# Side-chain changes in a minibinder against the small subunit of 2,3-dimethylmalate dehydratase

The starting design was a helical minibinder of 79 residues, set against a mostly helical surface of the 2,3-dimethylmalate dehydratase small subunit from Alphaproteobacteria.

Target sequence: MSGIVWKFGNDINTDVLAPGIYIKEPIQVLATHCLESIDVDFANKVKVGDFVLAGENFGIGSSREQAAQVLKELGVAAVIAKSFGGIFYRNAFNLGLPAVVIKKESNIDAGDCIKLELETGRINNQTKGVEIFAEIVPDNLLGLIKTGGLLGQLEKLKNIPNREYQ

Starting design: MSLVDEVLDLLYKMSDDNVEEFEVDFKKLVESYGVDPDKEELVDVLASGIATLFKALIGEGFSREDLREIFSEILREFL

Co-folded model of the target and the binder:
């Protein structure tokens, strides 16, 4: 999967991702406020397949699954960070959103076009013509991603297919 | 009694105050069925996801029989 990188710093917390003042709004509305306190353009300009790159402690804070939900709603392909809050990490995988750890200094800048291979951890920076490697996502969690995550199936389950003869 | 029935029994005892107790008990239960130790991280993720999914589906009015079918599929696929 390939897309443009949106780069942020350390300690991107759950309230920055999914602001509490909008938490009761529909997910489509809440997502328009994702990260707006630090990048007013992110939610409006991010495209399906783009990546979020961050530092330490991405998604730290409350247990709100909306913090991962808004990124999935916006079509973010994966979050790449030095570390994740444990609750965010689990919520991300349960929503089919890969949370990928990269401990080394990356040669990735905002606006770079990258291709990520989850099975190998390979990141091809197409803008700079270099490759780097993130930590491999465990095979068992890759299986969960391929299904869209347990929570990612919830909307399908709530909206049982409408059939005229049933 | 099957694994899914025991999981449902744990889920129906769960409240907003004791989700951590469910997660611990779910891991113990899965371990007692001889699940591969290499799946420990997945089991942690599933415990959280199953608890949240249950609360959402109960709120939508799904019956225990509906939940049994849904959770049987989840457990069979991943465990």
């Amino acid at each position: 999967m390939s897309g443009i990188v949106w780069k942020f710093g350390n300690d991107i917390n759950t309230d920055v991702l999914a602001p509490g003042i909008y938490i009761k709004e529909p997910i489509q509305v809440l997502a328009t406020h994702c990260l707006e306190s630090i990048d007013v353009d992110f939610a409006n300009k991010v495209k399906v397949g783009d990546f979020v790159l961050a530092g330490e402690n991405f998604g730290i804070g409350s247990s709100r699954e909306q913090a991962a939900q808004v990124l999935k709603e916006l079509g973010v392909a994966a979050v790449i960070a030095k570390s994740f809050g444990g609750i965010f990490y689990r919520n991300a995988f349960n929503l089919g959103l890969p949370a990928v750890v990269i401990k080394k200094e990356s040669n990735i800048d905002a606006g770079d076009c990258i291709k990520l291979e989850l099975e190998t951890g390979r990141i091809n920076n197409q803008t700079k013509g270099v490759e780097i490697f993130a930590e491999i996502v465990p095979d068992n969690l890759l299986g969960l991603i391929k299904t869209g995550g347990l929570l990612g199936q919830l909307e399908k389950l709530k909206n049982i297919p409408n059939r005229e003869y049933q | 009694m099957s694994l899914v029935d025991e999981v449902l029994d744990l889920l129906y005892k769960m409240s907003d105050d004791n989700v951590e107790e469910f997660e611990v008990d779910f891991k113990k239960l899965v371990e007692s069925y001889g699940v591969d130790p290499d799946k420990e991280e997945l089991v942690d993720v599933l415990a959280s996801g199953i608890a949240t999914l249950f609360k959402a589906l109960i709120g939508e009015g799904f019956s225990r029989e509906d939940l049994r079918e849904i959770f049987s599929e989840i457990l069979r696929e991943f465990l």

Binder helix 3 supplied most of the interface. At one end, its E41 formed a hydrogen bond with target Y89, and at the other, its E60 made a salt bridge with target K158. Between them, side chains from helices 3 and 4 covered target leucines L141, L144, L150, L151, L154 and L157.

All structures and binding outcomes here were predicted in silico, not measured. Each mutant was made from and compared with the baseline, the best binder up to that point.

## E41S, E60N and F78R

The E41S/E60N/F78R mutant was predicted to engage the target far less strongly than the baseline did. The shorter S41 lost the hydrogen bond to target Y89, and the neutral N60 lost the salt bridge to target K158. R78 kept contact with target L144 and added hydrogen bonds to T147 and the G143 backbone. These apparently could not offset the losses, although no change was isolated.

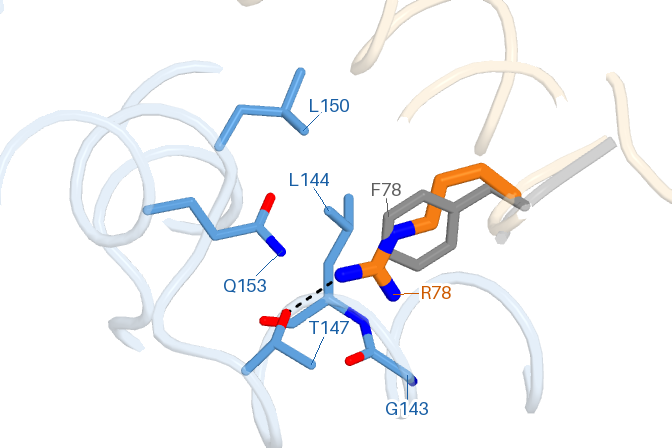
F78R near target G143, L144 and T147, with the old side chain in gray, the new one in orange and target residues in blue. Only one of the repeated predictions is pictured each time, with dashes for its possible hydrogen bonds; the text goes by what most predictions agree on, which may be fewer bonds.

## S48K, I50A and E60L

Together, S48K, I50A and E60L appeared to leave computed affinity much lower. K48 lay against target R90, as the serine had, and position 50 still only grazed target L150. L60 touched target K158 but could not pair with its charge. The missing salt bridge and a lysine placed beside an arginine were both plausible costs.

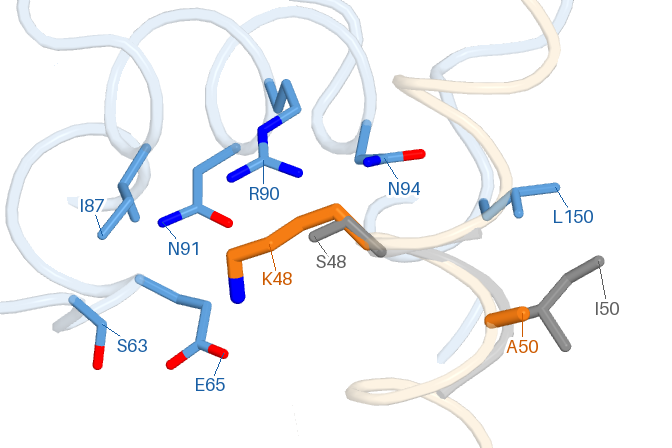
S48K and I50A, with target residues including R90, N94 and L150.

## L57A

When L57A was introduced, the modelled complex was weaker. The leucine had rested against target L154 and L157, whereas alanine scarcely reached L157. Binder E23 gained a salt bridge to target R90 and binder F62 met target L157, but these seemingly did not make up for the lost hydrophobic contact.

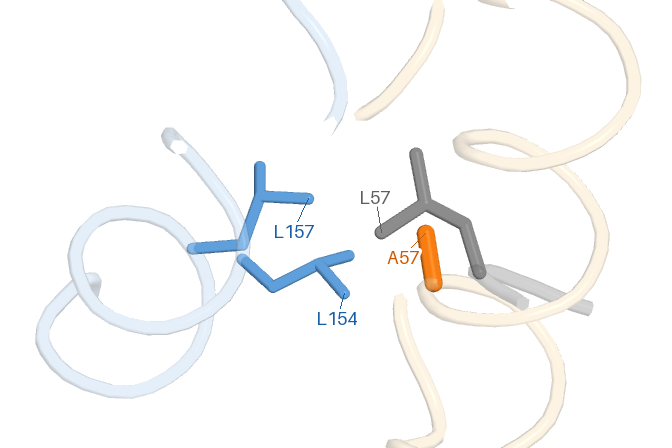
L57A beside target L154 and L157.

## G49D

The G49D mutant was expected to bind far less strongly than the baseline. Glycine had made only glancing contact with target N94, L150 and L151, and the mutant could not be placed reliably. Helix 3 probably ran too close to the target here to admit a side chain, particularly a charged one beside leucines.

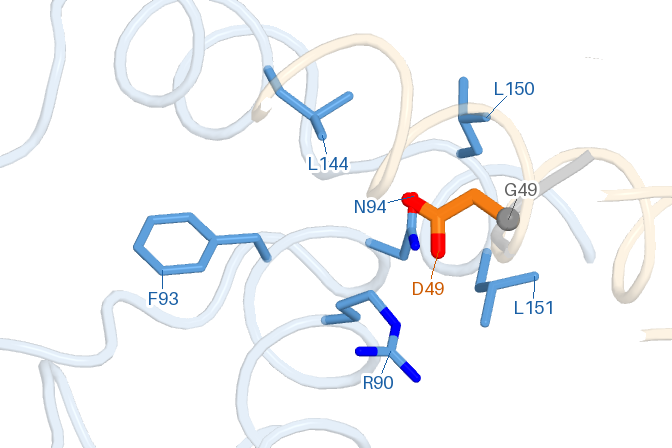
G49D laid onto the earlier design's pose, near target N94, L150 and L151.

## L46A, I50Q and F78W

The combination of L46A, I50Q and F78W left predicted affinity far lower. In the baseline, L46 had leaned on target L150, I50 had brushed it, and F78 had contacted target L144. No dependable binding arrangement emerged for the mutant, so poorer coverage of target L150 and crowding by tryptophan remained conjectures.

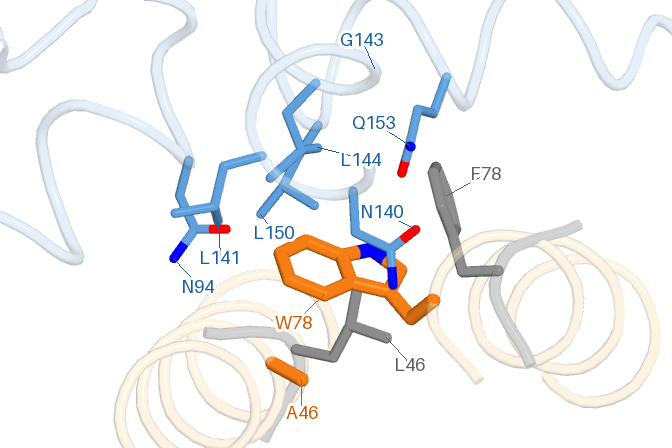
F78W and L46A, with target residues including L141, L144 and L150.

## G49V

With G49V, the computed complex was much weaker. The binder's position on the target again became uncertain. Because a hydrophobic residue fared as poorly as aspartate, lack of room beside target N94, L150 and L151 was a likelier explanation than charge.

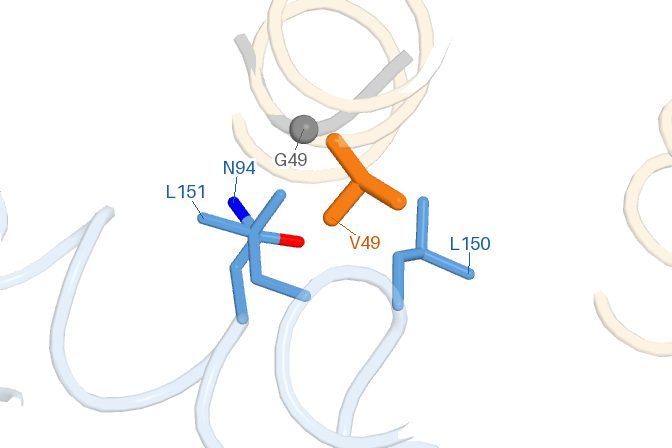
G49V superposed on the earlier design's pose, beside target N94, L150 and L151.

## L42Y

The L42Y mutant was predicted to engage the target more strongly, and it became the baseline. Leucine had contacted target N140, and the longer aromatic side chain reached L141 as well, which may have improved packing at this edge. Distant contacts also shifted. Binder L57 met target K158 and binder D66 and E69 met target P161, while binder A56 and E60 lost their packing against target L154 and K158, respectively.

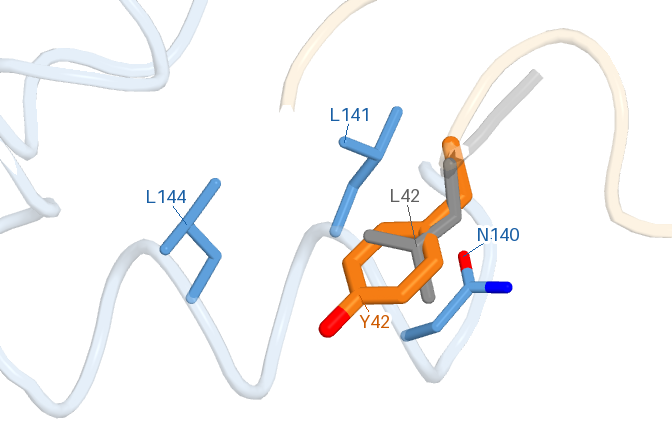
L42Y beside target N140, L141 and L144.

## E73K

E73K seemed to leave modelled affinity about where it was, and it was not kept. Both glutamate and lysine lay against target I160, suggesting that this contact relied on the aliphatic part of the side chain and was indifferent to its charge.

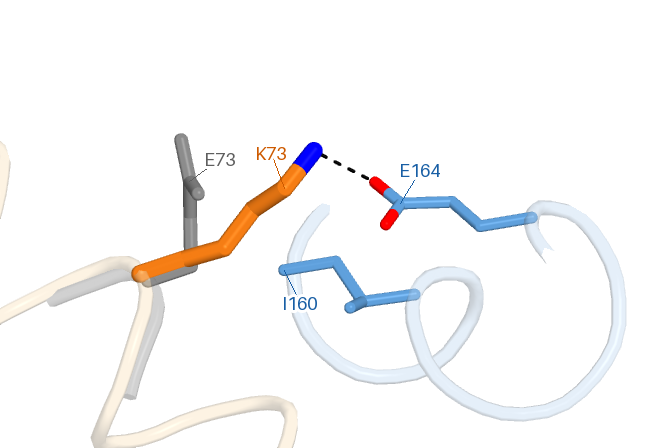
E73K near target I160 and E164.

## L53G

When L53G was introduced, the predicted complex was tighter, and the change joined L42Y in the baseline. Leucine had pressed against target L154 and L157, whereas glycine only skimmed L151 and L154. However, binder I50, I70 and F71 gained contacts with target L150, K158 and L154, respectively. Removing the side chain may have let both helices settle closer, outweighing some lost packing at target Y89, L141 and P161.

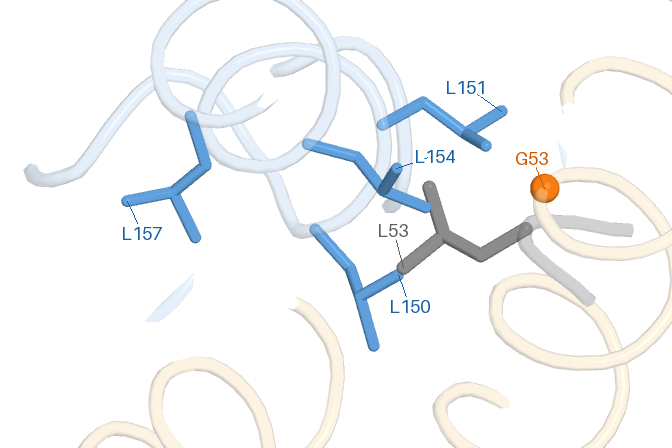
L53G among target L150, L151, L154 and L157.

## Y42F, I70V and F78M

The Y42F/I70V/F78M mutant was computed to bind far less strongly than the baseline. F42 still touched target N140, but V70 kept only target L157 and lost K158. F78 had by now spanned target L144, T147, L150 and Q153, of which methionine retained just L144. Binder I50 and E77 also withdrew from target L150 and Q153. Thinner packing was the likely cause, although no single change could be blamed.

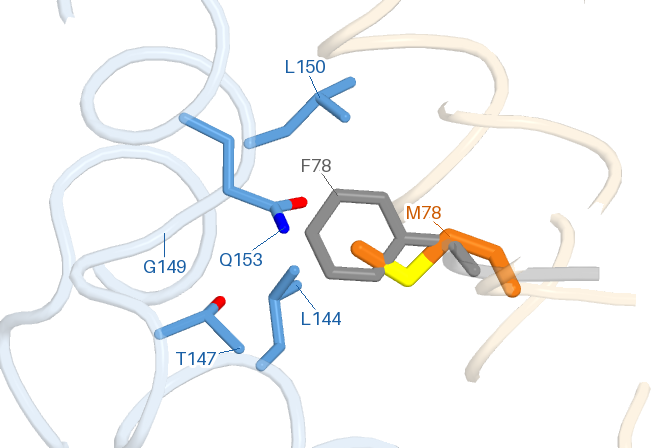
F78M, with target residues including L144, T147, L150 and Q153.

## S48T

S48T left expected affinity essentially unchanged and was not carried forward. Threonine preserved the contact with target R90 and added a hydrogen bond to it. That bond may have offered little over the ones both groups could make with water.

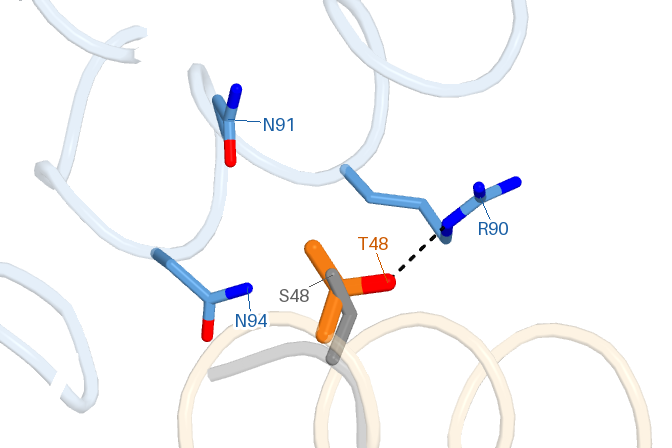
S48T beside target R90, N91 and N94.

## L57F

With L57F, the modelled complex was far weaker. Phenylalanine kept the leucine's contact with target K158 and added L154, while binder E60 replaced binder I70 in packing against that lysine. These contacts did not explain so large a loss, though the rigid ring may have fitted poorly.

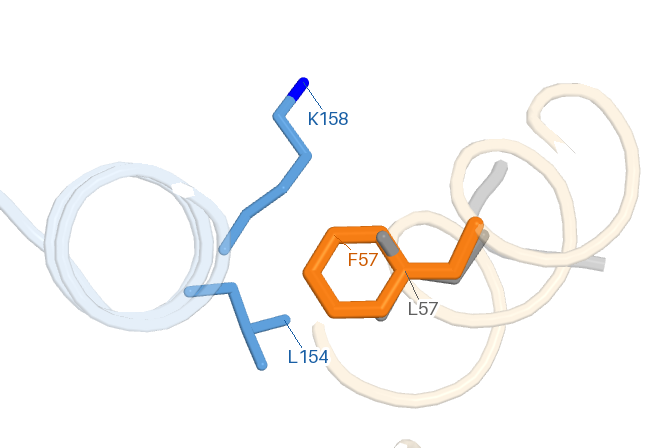
L57F next to target L154 and K158.

## F78D

The F78D mutant was predicted to engage the target much less strongly than the baseline did. Aspartate exchanged the ring's contacts with target L144, T147, L150 and Q153 for a hydrogen bond to Q153, and binder E77 lost touch with that glutamine. Besides the lost packing, placing a carboxylate beside leucines probably carried a desolvation cost.

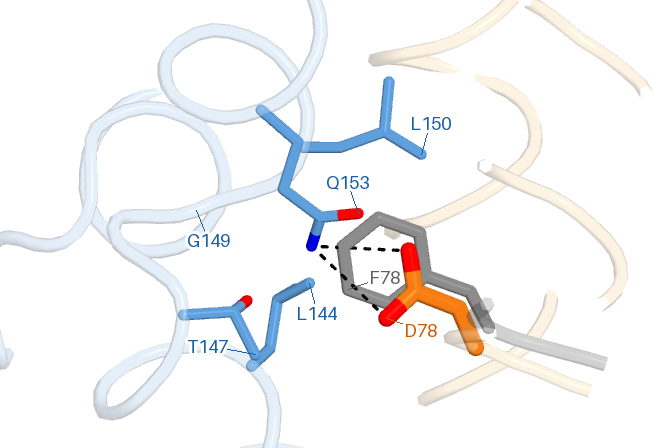
F78D near target L144, T147, L150 and Q153.

## E60W

E60W appeared to leave computed affinity lower. Tryptophan spread over target L154, E155 and K158 but gave up the salt bridge to K158. Binder E41 and F62 gained contacts, whereas binder L46 and I50 parted from target L150 and binder L57 from target K158. The broader side chain seemed a poor exchange for the charge pair and the displaced packing.

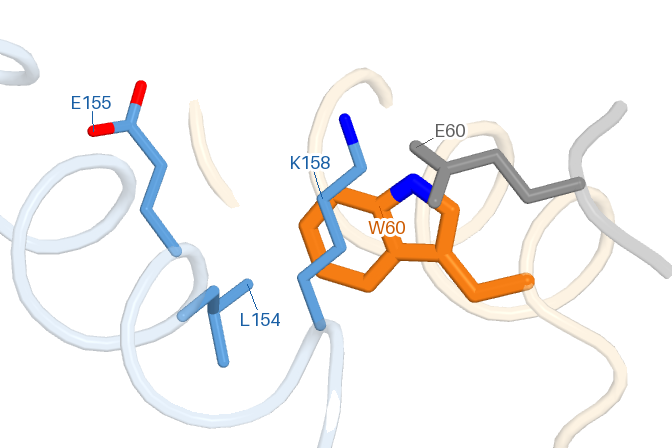
E60W beside target L154, E155 and K158.

## V24N, A56R and F78N

When V24N, A56R and F78N were introduced, the predicted complex was tighter, and all three entered the baseline. Position 24 had no persistent target contact before or after. A56 had also lacked one, but arginine formed salt bridges with target E65 and E155 and lay along L151. N78 traded the ring's packing for a hydrogen bond to target Q153, which binder E77 no longer touched, and binder E60 came near the like-charged target E155.

The new salt bridges were the most plausible source of the gain, but A56R was not tested alone. Neutral asparagine may have been better tolerated at 78 than aspartate, or its cost may have been masked.

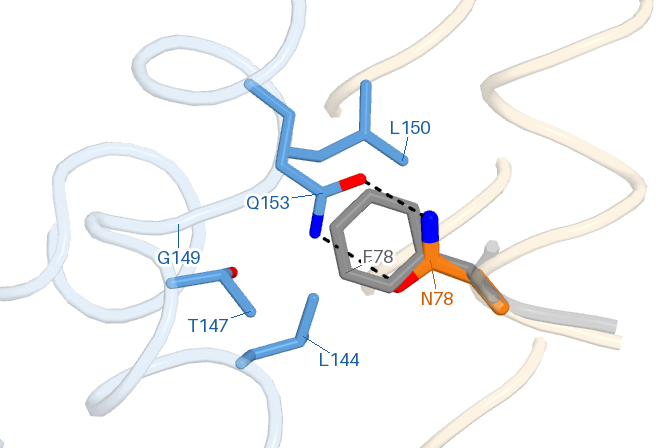
F78N near target L144, T147, L150 and Q153.

## E41K, G49A and N78L

The E41K/G49A/N78L mutant was expected to bind far less strongly than the baseline. It replaced the side chains that had hydrogen-bonded to target Y89 and Q153, and it yielded no trustworthy placement from which to read new contacts. Given G49D and G49V, even a methyl group at 49 may have been too large, but the other changes could also have contributed.

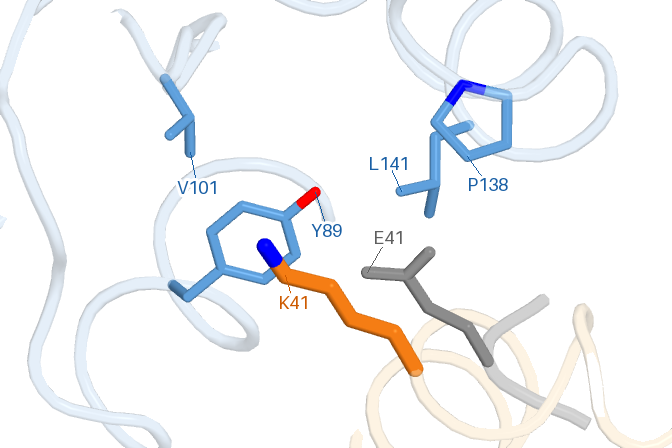
E41K, with target Y89, V101, P138 and L141.

## The design with V24N, L42Y, L53G, A56R and F78N

The best design carried these five changes. It was predicted to bind far more strongly than the starting design, with a confidently modelled interface.

Final design: MSLVDEVLDLLYKMSDDNVEEFENDFKKLVESYGVDPDKEEYVDVLASGIATGFKRLIGEGFSREDLREIFSEILRENL

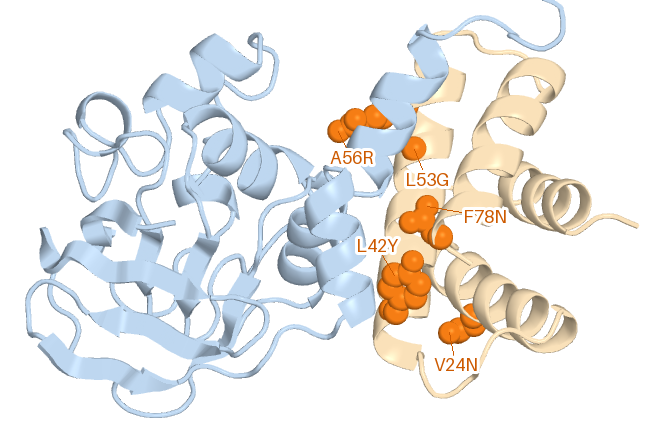
The whole final complex, with the target in pale blue, the binder in pale orange and side chains that differ from the start as orange spheres.

## What the predictions favored

The predictions favored a close hydrophobic fit over the target's leucines, carried by binder V45, L46, I50, T52 and L57 on helix 3 and I70, F71 and I74 on helix 4. Size mattered in both directions. Glycine was preferred at binder positions 49 and 53, leucine outperformed both alanine and phenylalanine at 57, and tyrosine improved on leucine at 42.

Polar contacts surrounded this core. The favored binder had glutamate at 41 for target Y89, arginine at 56 for target E65 and E155, and glutamate at 60 for target K158, although the evidence for 41 and 56 came only from combined changes. Binder position 78 accommodated phenylalanine or, alongside V24N and A56R, asparagine. S48T and E73K offered no advantage.

The predictions argued against adding a side chain at binder position 49, resizing L57, placing aspartate at 78, or giving up the salt bridge to target K158.